A nanobody against a TlpA family disulfide reductase

The surface covered by this nanobody is a patchwork of strands, loops and helices, where charged side chains lie beside aliphatic and aromatic ones. It belongs to a TlpA family protein disulfide reductase from Maribacter litopenaei.

Target sequence: MTWEENGERKSLSSLSGASKYLLIFWSSTCSHCLNEIPGLYDELKNIKDTEVLAVGLEDGLENWKKTIPRLADFHHAIALEKWDSPYVQTFAIQQTPTYFILDENKRILDRPESAEKVLEYLKKH

Starting nanobody: QVQLVESGGGSVQAGGSLRLSCAASGNTNTIAAIGWFRQAPGKEREGVAALSFISDRTYYADSVKGRFTVSLDNAKNTVYLQMNSLKPEDTALYYCAALRYVFLLDYLDPESYSYWGQGTQVTVSA

Predicted complex (target, then binder):
Amino acid sequence: MTWEENGERKSLSSLSGASKYLLIFWSSTCSHCLNEIPGLYDELKNIKDTEVLAVGLEDGLENWKKTIPRLADFHHAIALEKWDSPYVQTFAIQQTPTYFILDENKRILDRPESAEKVLEYLKKH
Amino acid sequence: QVQLVESGGGSVQAGGSLRLSCAASGNTNTIAAIGWFRQAPGKEREGVAALSFISDRTYYADSVKGRFTVSLDNAKNTVYLQMNSLKPEDTALYYCAALRYVFLLDYLDPESYSYWGQGTQVTVSA
Repeated sequence: MTWEENGERKSLSSLSGASKYLLIFWSSTCSHCLNEIPGLYDELKNIKDTEVLAVGLEDGLENWKKTIPRLADFHHAIALEKWDSPYVQTFAIQQTPTYFILDENKRILDRPESAEKVLEYLKKH
Repeated sequence: QVQLVESGGGSVQAGGSLRLSCAASGNTNTIAAIGWFRQAPGKEREGVAALSFISDRTYYADSVKGRFTVSLDNAKNTVYLQMNSLKPEDTALYYCAALRYVFLLDYLDPESYSYWGQGTQVTVSA
């Protein structure tokens, strides 16, 4: 999966320098996402050595572009096919938000069911 | 489904200018970028310029930097390619294309693009 930052193409595989990565599948039109993710974003400021990639499952750019400045410290990618995106099949995503915690080699360590469980995992390990 | 129509091609003397238009219609809210490509006789199609709707950034092939400019008119759903200081080697059939599949995000690679216009001819004489 790839995205652009500051004019450069980035990929999940090319991210480096952190021991853990948090992958968030969400939507800017999903009310549960909007209730949960801003609080997680604020709490993640107290967590060391974890980088976050947020992947928007969207059917348009406008609402996503309005929302992501609130989450400016995350990396942001977008899947404009929403539920038809290849990511949905590859990661077996059934709902948003969906969280994955990855190791430094991008292998899945855990799939916490909530922002609270994400924080619990990252604080313990 | 997206439909793309190019216009504005023609013949011009070296050093001249042309502006190409790419009008998009259909389900355009899922387009991530519009790219301009060209194909000269006997050559492969190559990327010229692109506008990302994700980042609002523009991209240019080295051969056209400083001479070509891509821009957007939101009111008309139209992307423009302004071509200045034209050279005979710019002679080609010019296409616009729409990038939708963000999994293959390379703005100047024709393999990244899903929808294509019919092309408009640009001929630059010495």

Nothing here is measured; all structures and binding effects are computational predictions. Numbering is sequential along each chain and follows no antibody scheme.

At the outset, the binder's CDR2 loop reaches from the target's strand residue Glu4 to Trp64 and Lys65 on a helix, while CDR3 meets target Thr2, Trp3, Glu4, Ile78, Glu81 and Tyr87. Each variant is made from and compared with the best design so far, called the parent.

Variant 1. F103Y+Y107D, in CDR3, ranks lower than the parent. Binder Phe103 originally rests against target Tyr87, and binder Tyr107 hydrogen-bonds to target Glu4. The variant cannot be placed reliably, but an aspartate near that glutamate could bring charge repulsion.

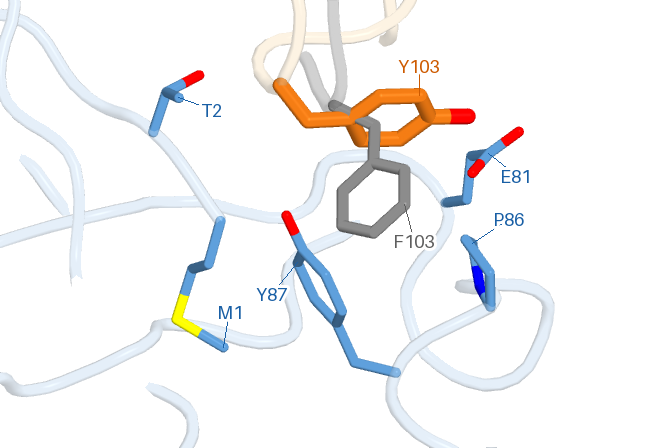
F103Y near target Thr2 and Tyr87, with the old side chain gray, the new one orange and target residues blue. Only one of the repeated predictions is pictured each time, with dashes for its possible hydrogen bonds; the text counts only contacts that most of the models share.

Variant 2. F53W+L105R, spanning CDR2 and CDR3, is predicted to destabilize the complex severely. In the parent, the Phe53 backbone bonds to target Lys65, and Leu105 lies against target Trp3. No dependable structure emerges to show whether added bulk or added charge is responsible.

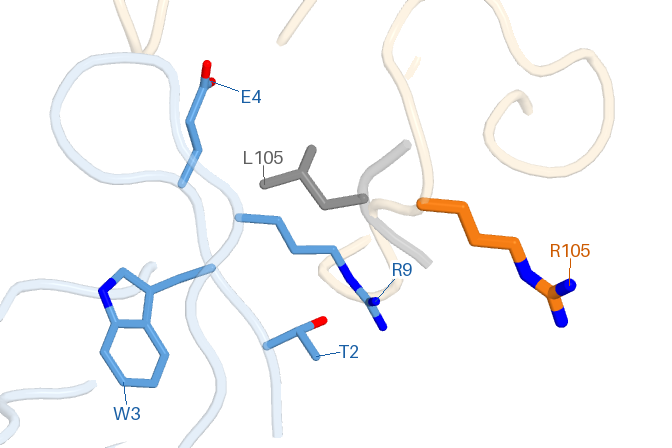
L105R beside target Trp3, Glu4 and Arg9.

Variant 3. With D56H+V102Y, predicted binding is greatly reduced. Histidine removes the CDR2 charge that pairs with target Lys65, while tyrosine may crowd the spot where CDR3's Val102 meets target Ile78. Both readings rest on the parent, since the variant's placement is uncertain.

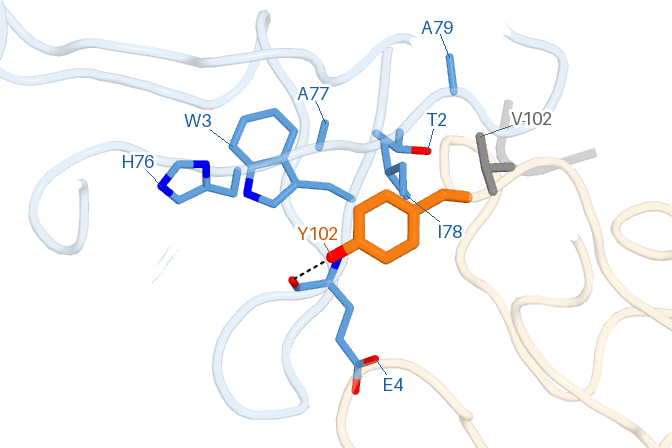
V102Y among target Thr2, Ala77 and Ile78.

Variant 4. R57F+F103L leaves predicted binding essentially unchanged, so the parent stays. In CDR2, Phe57 covers target Asn6 and Gly7 as arginine does. In CDR3, Leu103 keeps the contact with target Tyr87 and adds a backbone bond to target Thr2. Each replacement seems able to do its predecessor's packing.

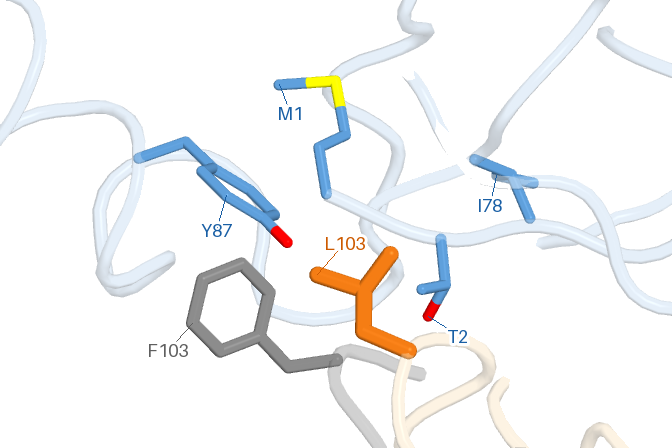
F103L near target Thr2 and Tyr87.

Variant 5. The CDR2 combination F53W+I54Y+R57K is far less likely to bind, by the model. The parent's Ile54 nestles against target Trp64 and Ile78. Enlarging it and its neighbor together may overfill this hydrophobic patch, although no trustworthy arrangement is available to check.

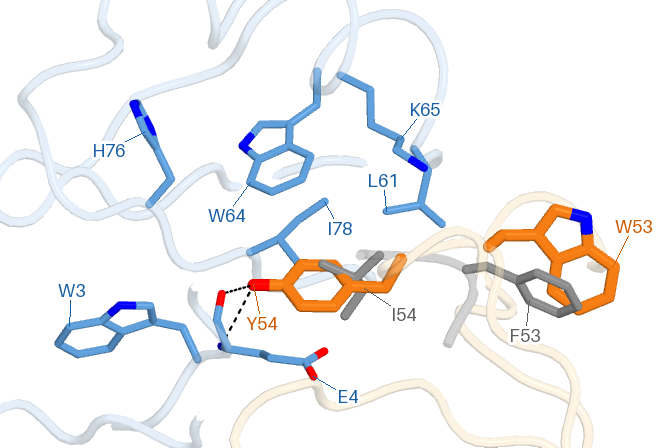
I54Y and F53W facing target Trp64, Lys65 and Ile78.

Variant 6. I31V+S52N ranks far lower. Ile31 in CDR1 only grazes target Leu61 and Leu80, and Ser52 in CDR2 scarcely reaches target Glu4. The variant has no well-defined binding mode, and these faint contacts do not explain the loss.

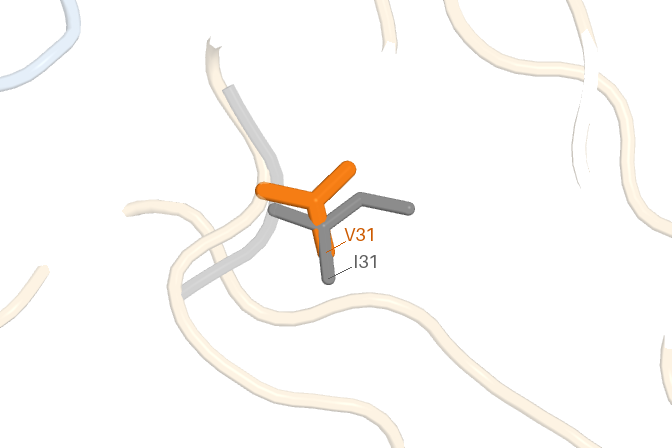
I31V, with no target residue near enough to be drawn.

Variant 7. R57T+Y101S+V102T is predicted to stabilize the complex and becomes the parent. In CDR3, Ser101 hydrogen-bonds to target Glu81, where tyrosine only packs. Thr102, shaped like valine but bearing a hydroxyl, trades a backbone bond to target Thr2 for a bond to the target's Ile78 backbone, and touches Ile78 and Leu80. Thr57 makes less contact than arginine, yet binder Ser52 and Ile54 gain bonds to target Glu4 and Lys65, respectively. Better polar pairing plausibly underlies the joint gain.

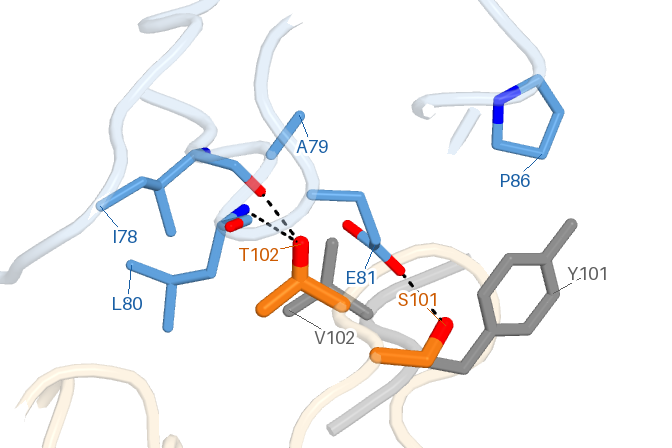
V102T and Y101S along target Ile78, Leu80 and Glu81.

Variant 8. Predicted binding is improved by F103L+L104D, and this CDR3 pair is carried forward. Leu103 lies against target Met1 and Ala79 as well as Tyr87. Whereas Leu104 hardly meets the target, Asp104 hydrogen-bonds to its Tyr87 and Thr2, including a backbone-to-backbone link with the latter. Securing this strand may outweigh the packing lost at target Trp3 and Leu80, though neither substitution is tested alone.

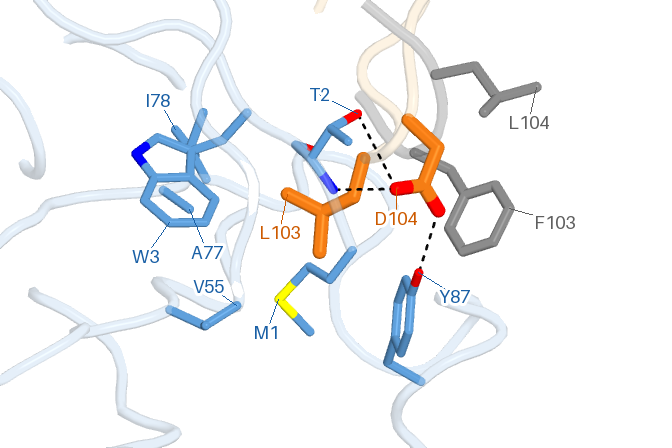
F103L and L104D beside target Met1, Thr2 and Tyr87.

Variant 9. S52T+I54F, in CDR2, is expected to be a weaker binder. Thr52 loses serine's hydrogen bond to target Glu4 despite retaining a hydroxyl. Phe54 keeps contact with target Ile78 but exchanges Trp64 for Glu4, probably a poorer partner for a nonpolar ring.

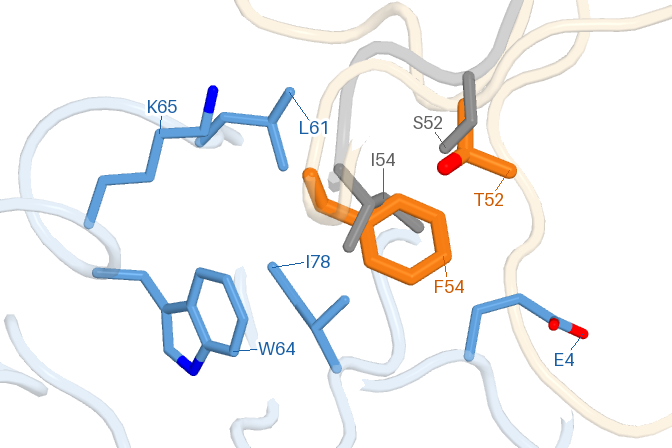
I54F and S52T near target Glu4, Trp64 and Ile78.

Variant 10. S52A+S55T+T57S sharply reduces predicted binding. The parent's Ser52 and Ser55 both hydrogen-bond to target Glu4, and its Thr57 rests on target Gly7. Alanine removes one donor, and shifting a methyl group from position 57 to 55 may disturb CDR2 further, but the resulting geometry is unresolved.

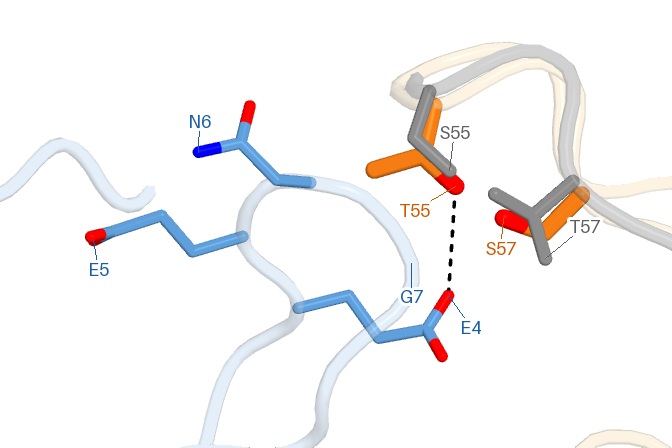
S55T and T57S by target Glu4, Asn6 and Gly7.

Variant 11. A32M+T57N+S101Q, touching all three CDRs, ranks much lower. Each new side chain finds a partner: Met32 leans on target Leu80, Asn57 bonds to target Glu4, and Gln101 bonds to the target's Leu80 backbone. However, binder Asp104 loses its packing with target Met1 and its backbone pairing with target Thr2. The local gains may come at the cost of unseating CDR3.

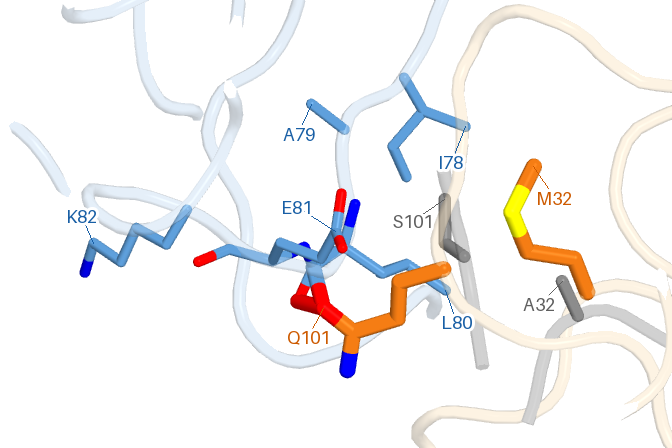
S101Q and A32M around target Leu80 and Glu81.

Variant 12. By the model, T30L+S52N is less likely to bind. Leu30 in CDR1 makes fuller contact with target Asp59, but offers that charge only a hydrocarbon surface. Meanwhile, target Glu4 loses its hydrogen bonds from binder positions 52 and 107, a plausible cost.

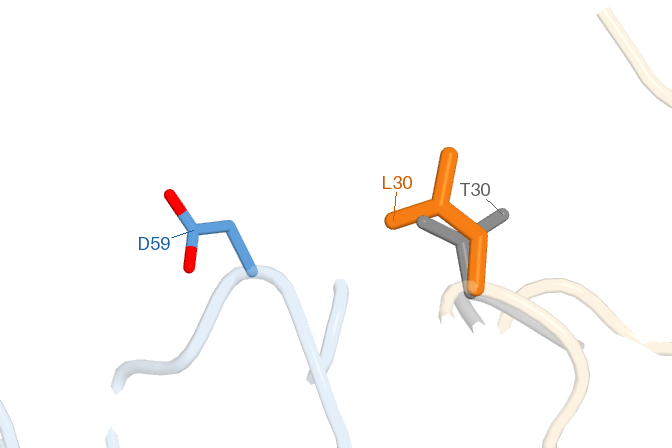
T30L next to target Asp59.

Variant 13. S55G+L105V is expected to be a stronger binder and takes over as parent. Gly55 bonds to target Glu4 through its backbone, replacing serine's bond, while Val105, like leucine, only brushes target Thr2 and Arg9. Glycine may let CDR2 turn more comfortably, but the contacts alone do not account for the gain.

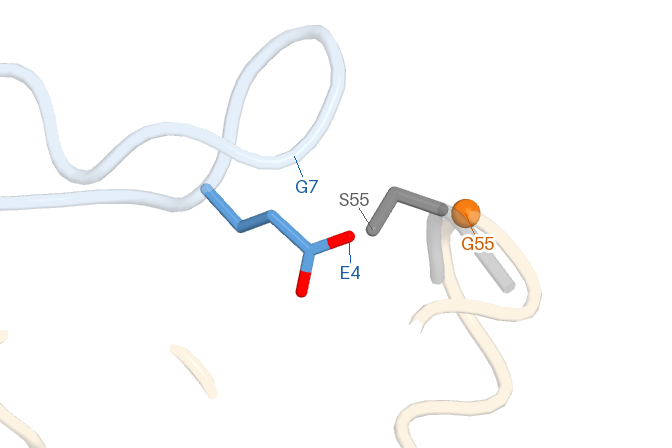
S55G beside target Glu4 and Gly7.

Variant 14. S101Y+D104G, in CDR3, is predicted to destabilize the complex greatly. Tyr101 touches target Glu81 without serine's hydrogen bond. Gly104 preserves the backbone pairing with target Thr2 but gives up aspartate's contacts with target Met1 and Tyr87. This suggests that backbone pairing cannot make up for the lost side-chain interactions.

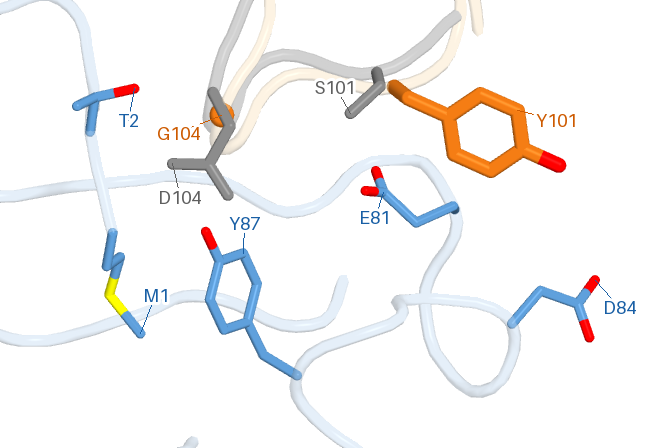
D104G and S101Y with target Thr2, Glu81 and Tyr87.

Variant 15. F53R+R100V ranks about level with the parent, which is retained. Arg53 in CDR2 keeps the backbone bond to target Lys65 and adds contact with target Leu61. Val100 in CDR3 forfeits a salt bridge to target Asp84, while binder Thr102 gains a bond to the target's Leu80 backbone. Gains and losses may cancel.

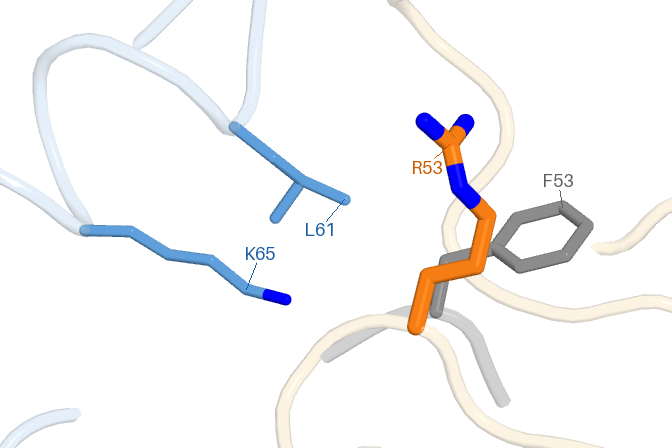
F53R near target Leu61 and Lys65.

Variant 16. For A32V+S52L+Y107F, predicted binding is reduced. Leu52 and Phe107 lack the hydroxyls that bond to target Glu4, and binder Gly55 and Thr57 lose their bonds to it too. New CDR1 contacts, from Val32 to target Leu80 and from Asn29 to target Gly60 and Leu61, apparently cannot repay stripping the carboxylate of its partners.

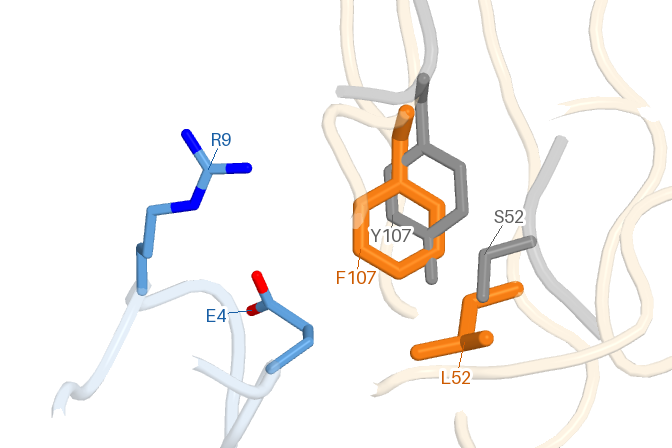
Y107F and S52L with target Glu4 and Arg9.

Variant 17. G55N+D56Y+R100Q ranks lower. In CDR2, Tyr56 gains a hydrogen bond to target Lys65, but positions 52, 55 and 57 all lose theirs to target Glu4. In CDR3, Gln100 exchanges the salt bridge to target Asp84 for backbone pairing with target Leu80. Since variant 15 loses that bridge without net harm, the disruption around Glu4 seems the likelier cause.

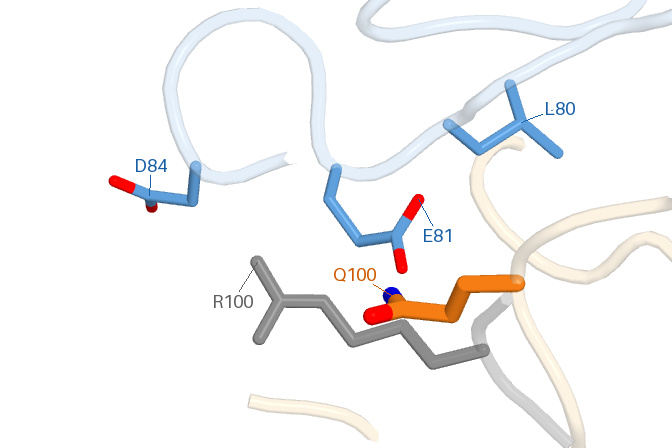
R100Q near target Leu80, Glu81 and Asp84.

Variant 18. T57R+S101Y+L103F restores three starting residues and is much less likely to bind, by the model. It removes the hydroxyls with which binder Thr57 and Ser101 engage target Glu4 and Glu81, and enlarges the leucine lying against target Ala79 and Tyr87. The bulkier residues may no longer fit, though the complex is too uncertain to show this.

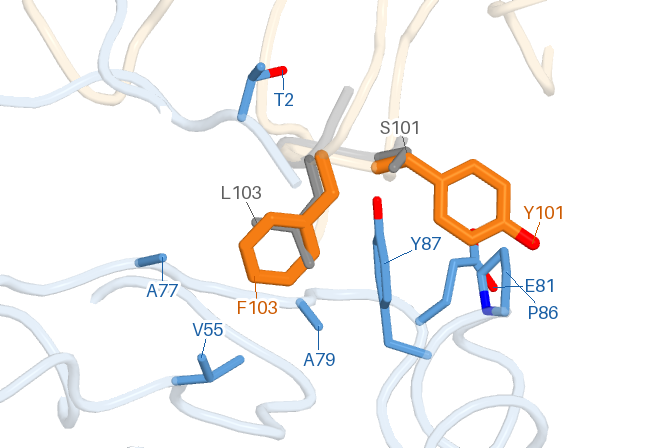
L103F and S101Y facing target Ala79, Glu81 and Tyr87.

The best design overall is variant 13, which carries S55G+R57T+Y101S+V102T+F103L+L104D+L105V. It ranks far higher than the start, and its interface is predicted with moderate confidence.

Final nanobody: QVQLVESGGGSVQAGGSLRLSCAASGNTNTIAAIGWFRQAPGKEREGVAALSFIGDTTYYADSVKGRFTVSLDNAKNTVYLQMNSLKPEDTALYYCAALRSTLDVDYLDPESYSYWGQGTQVTVSA

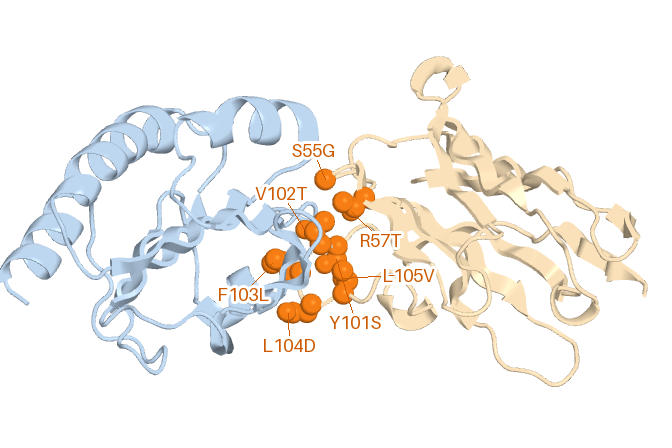
The whole final complex, with the target pale blue, the binder pale orange and side chains that differ from the start as orange spheres.

The predictions favor a binder that surrounds target Glu4 with hydrogen-bond donors: the hydroxyls of Ser52, Thr57 and Tyr107, and the backbone of Gly55. Beside them, the binder's aliphatic Ile54 suits target Trp64 and Ile78. In CDR3, they favor small hydroxyl residues at 101 and 102 for target Glu81 and the Ile78 backbone, leucine at 103 against target Ala79 and Tyr87, and aspartate at 104 to link target Thr2 and Tyr87. Binder positions 53 and 100 appear more tolerant.

Because the substitutions come in groups, these preferences are inferences. On that footing, the predictions argue against replacing binder Ser52 or Tyr107, putting aromatic rings at 54 or 102, enlarging 101, or accepting new peripheral contacts at the expense of the bonds to target Glu4 and Thr2.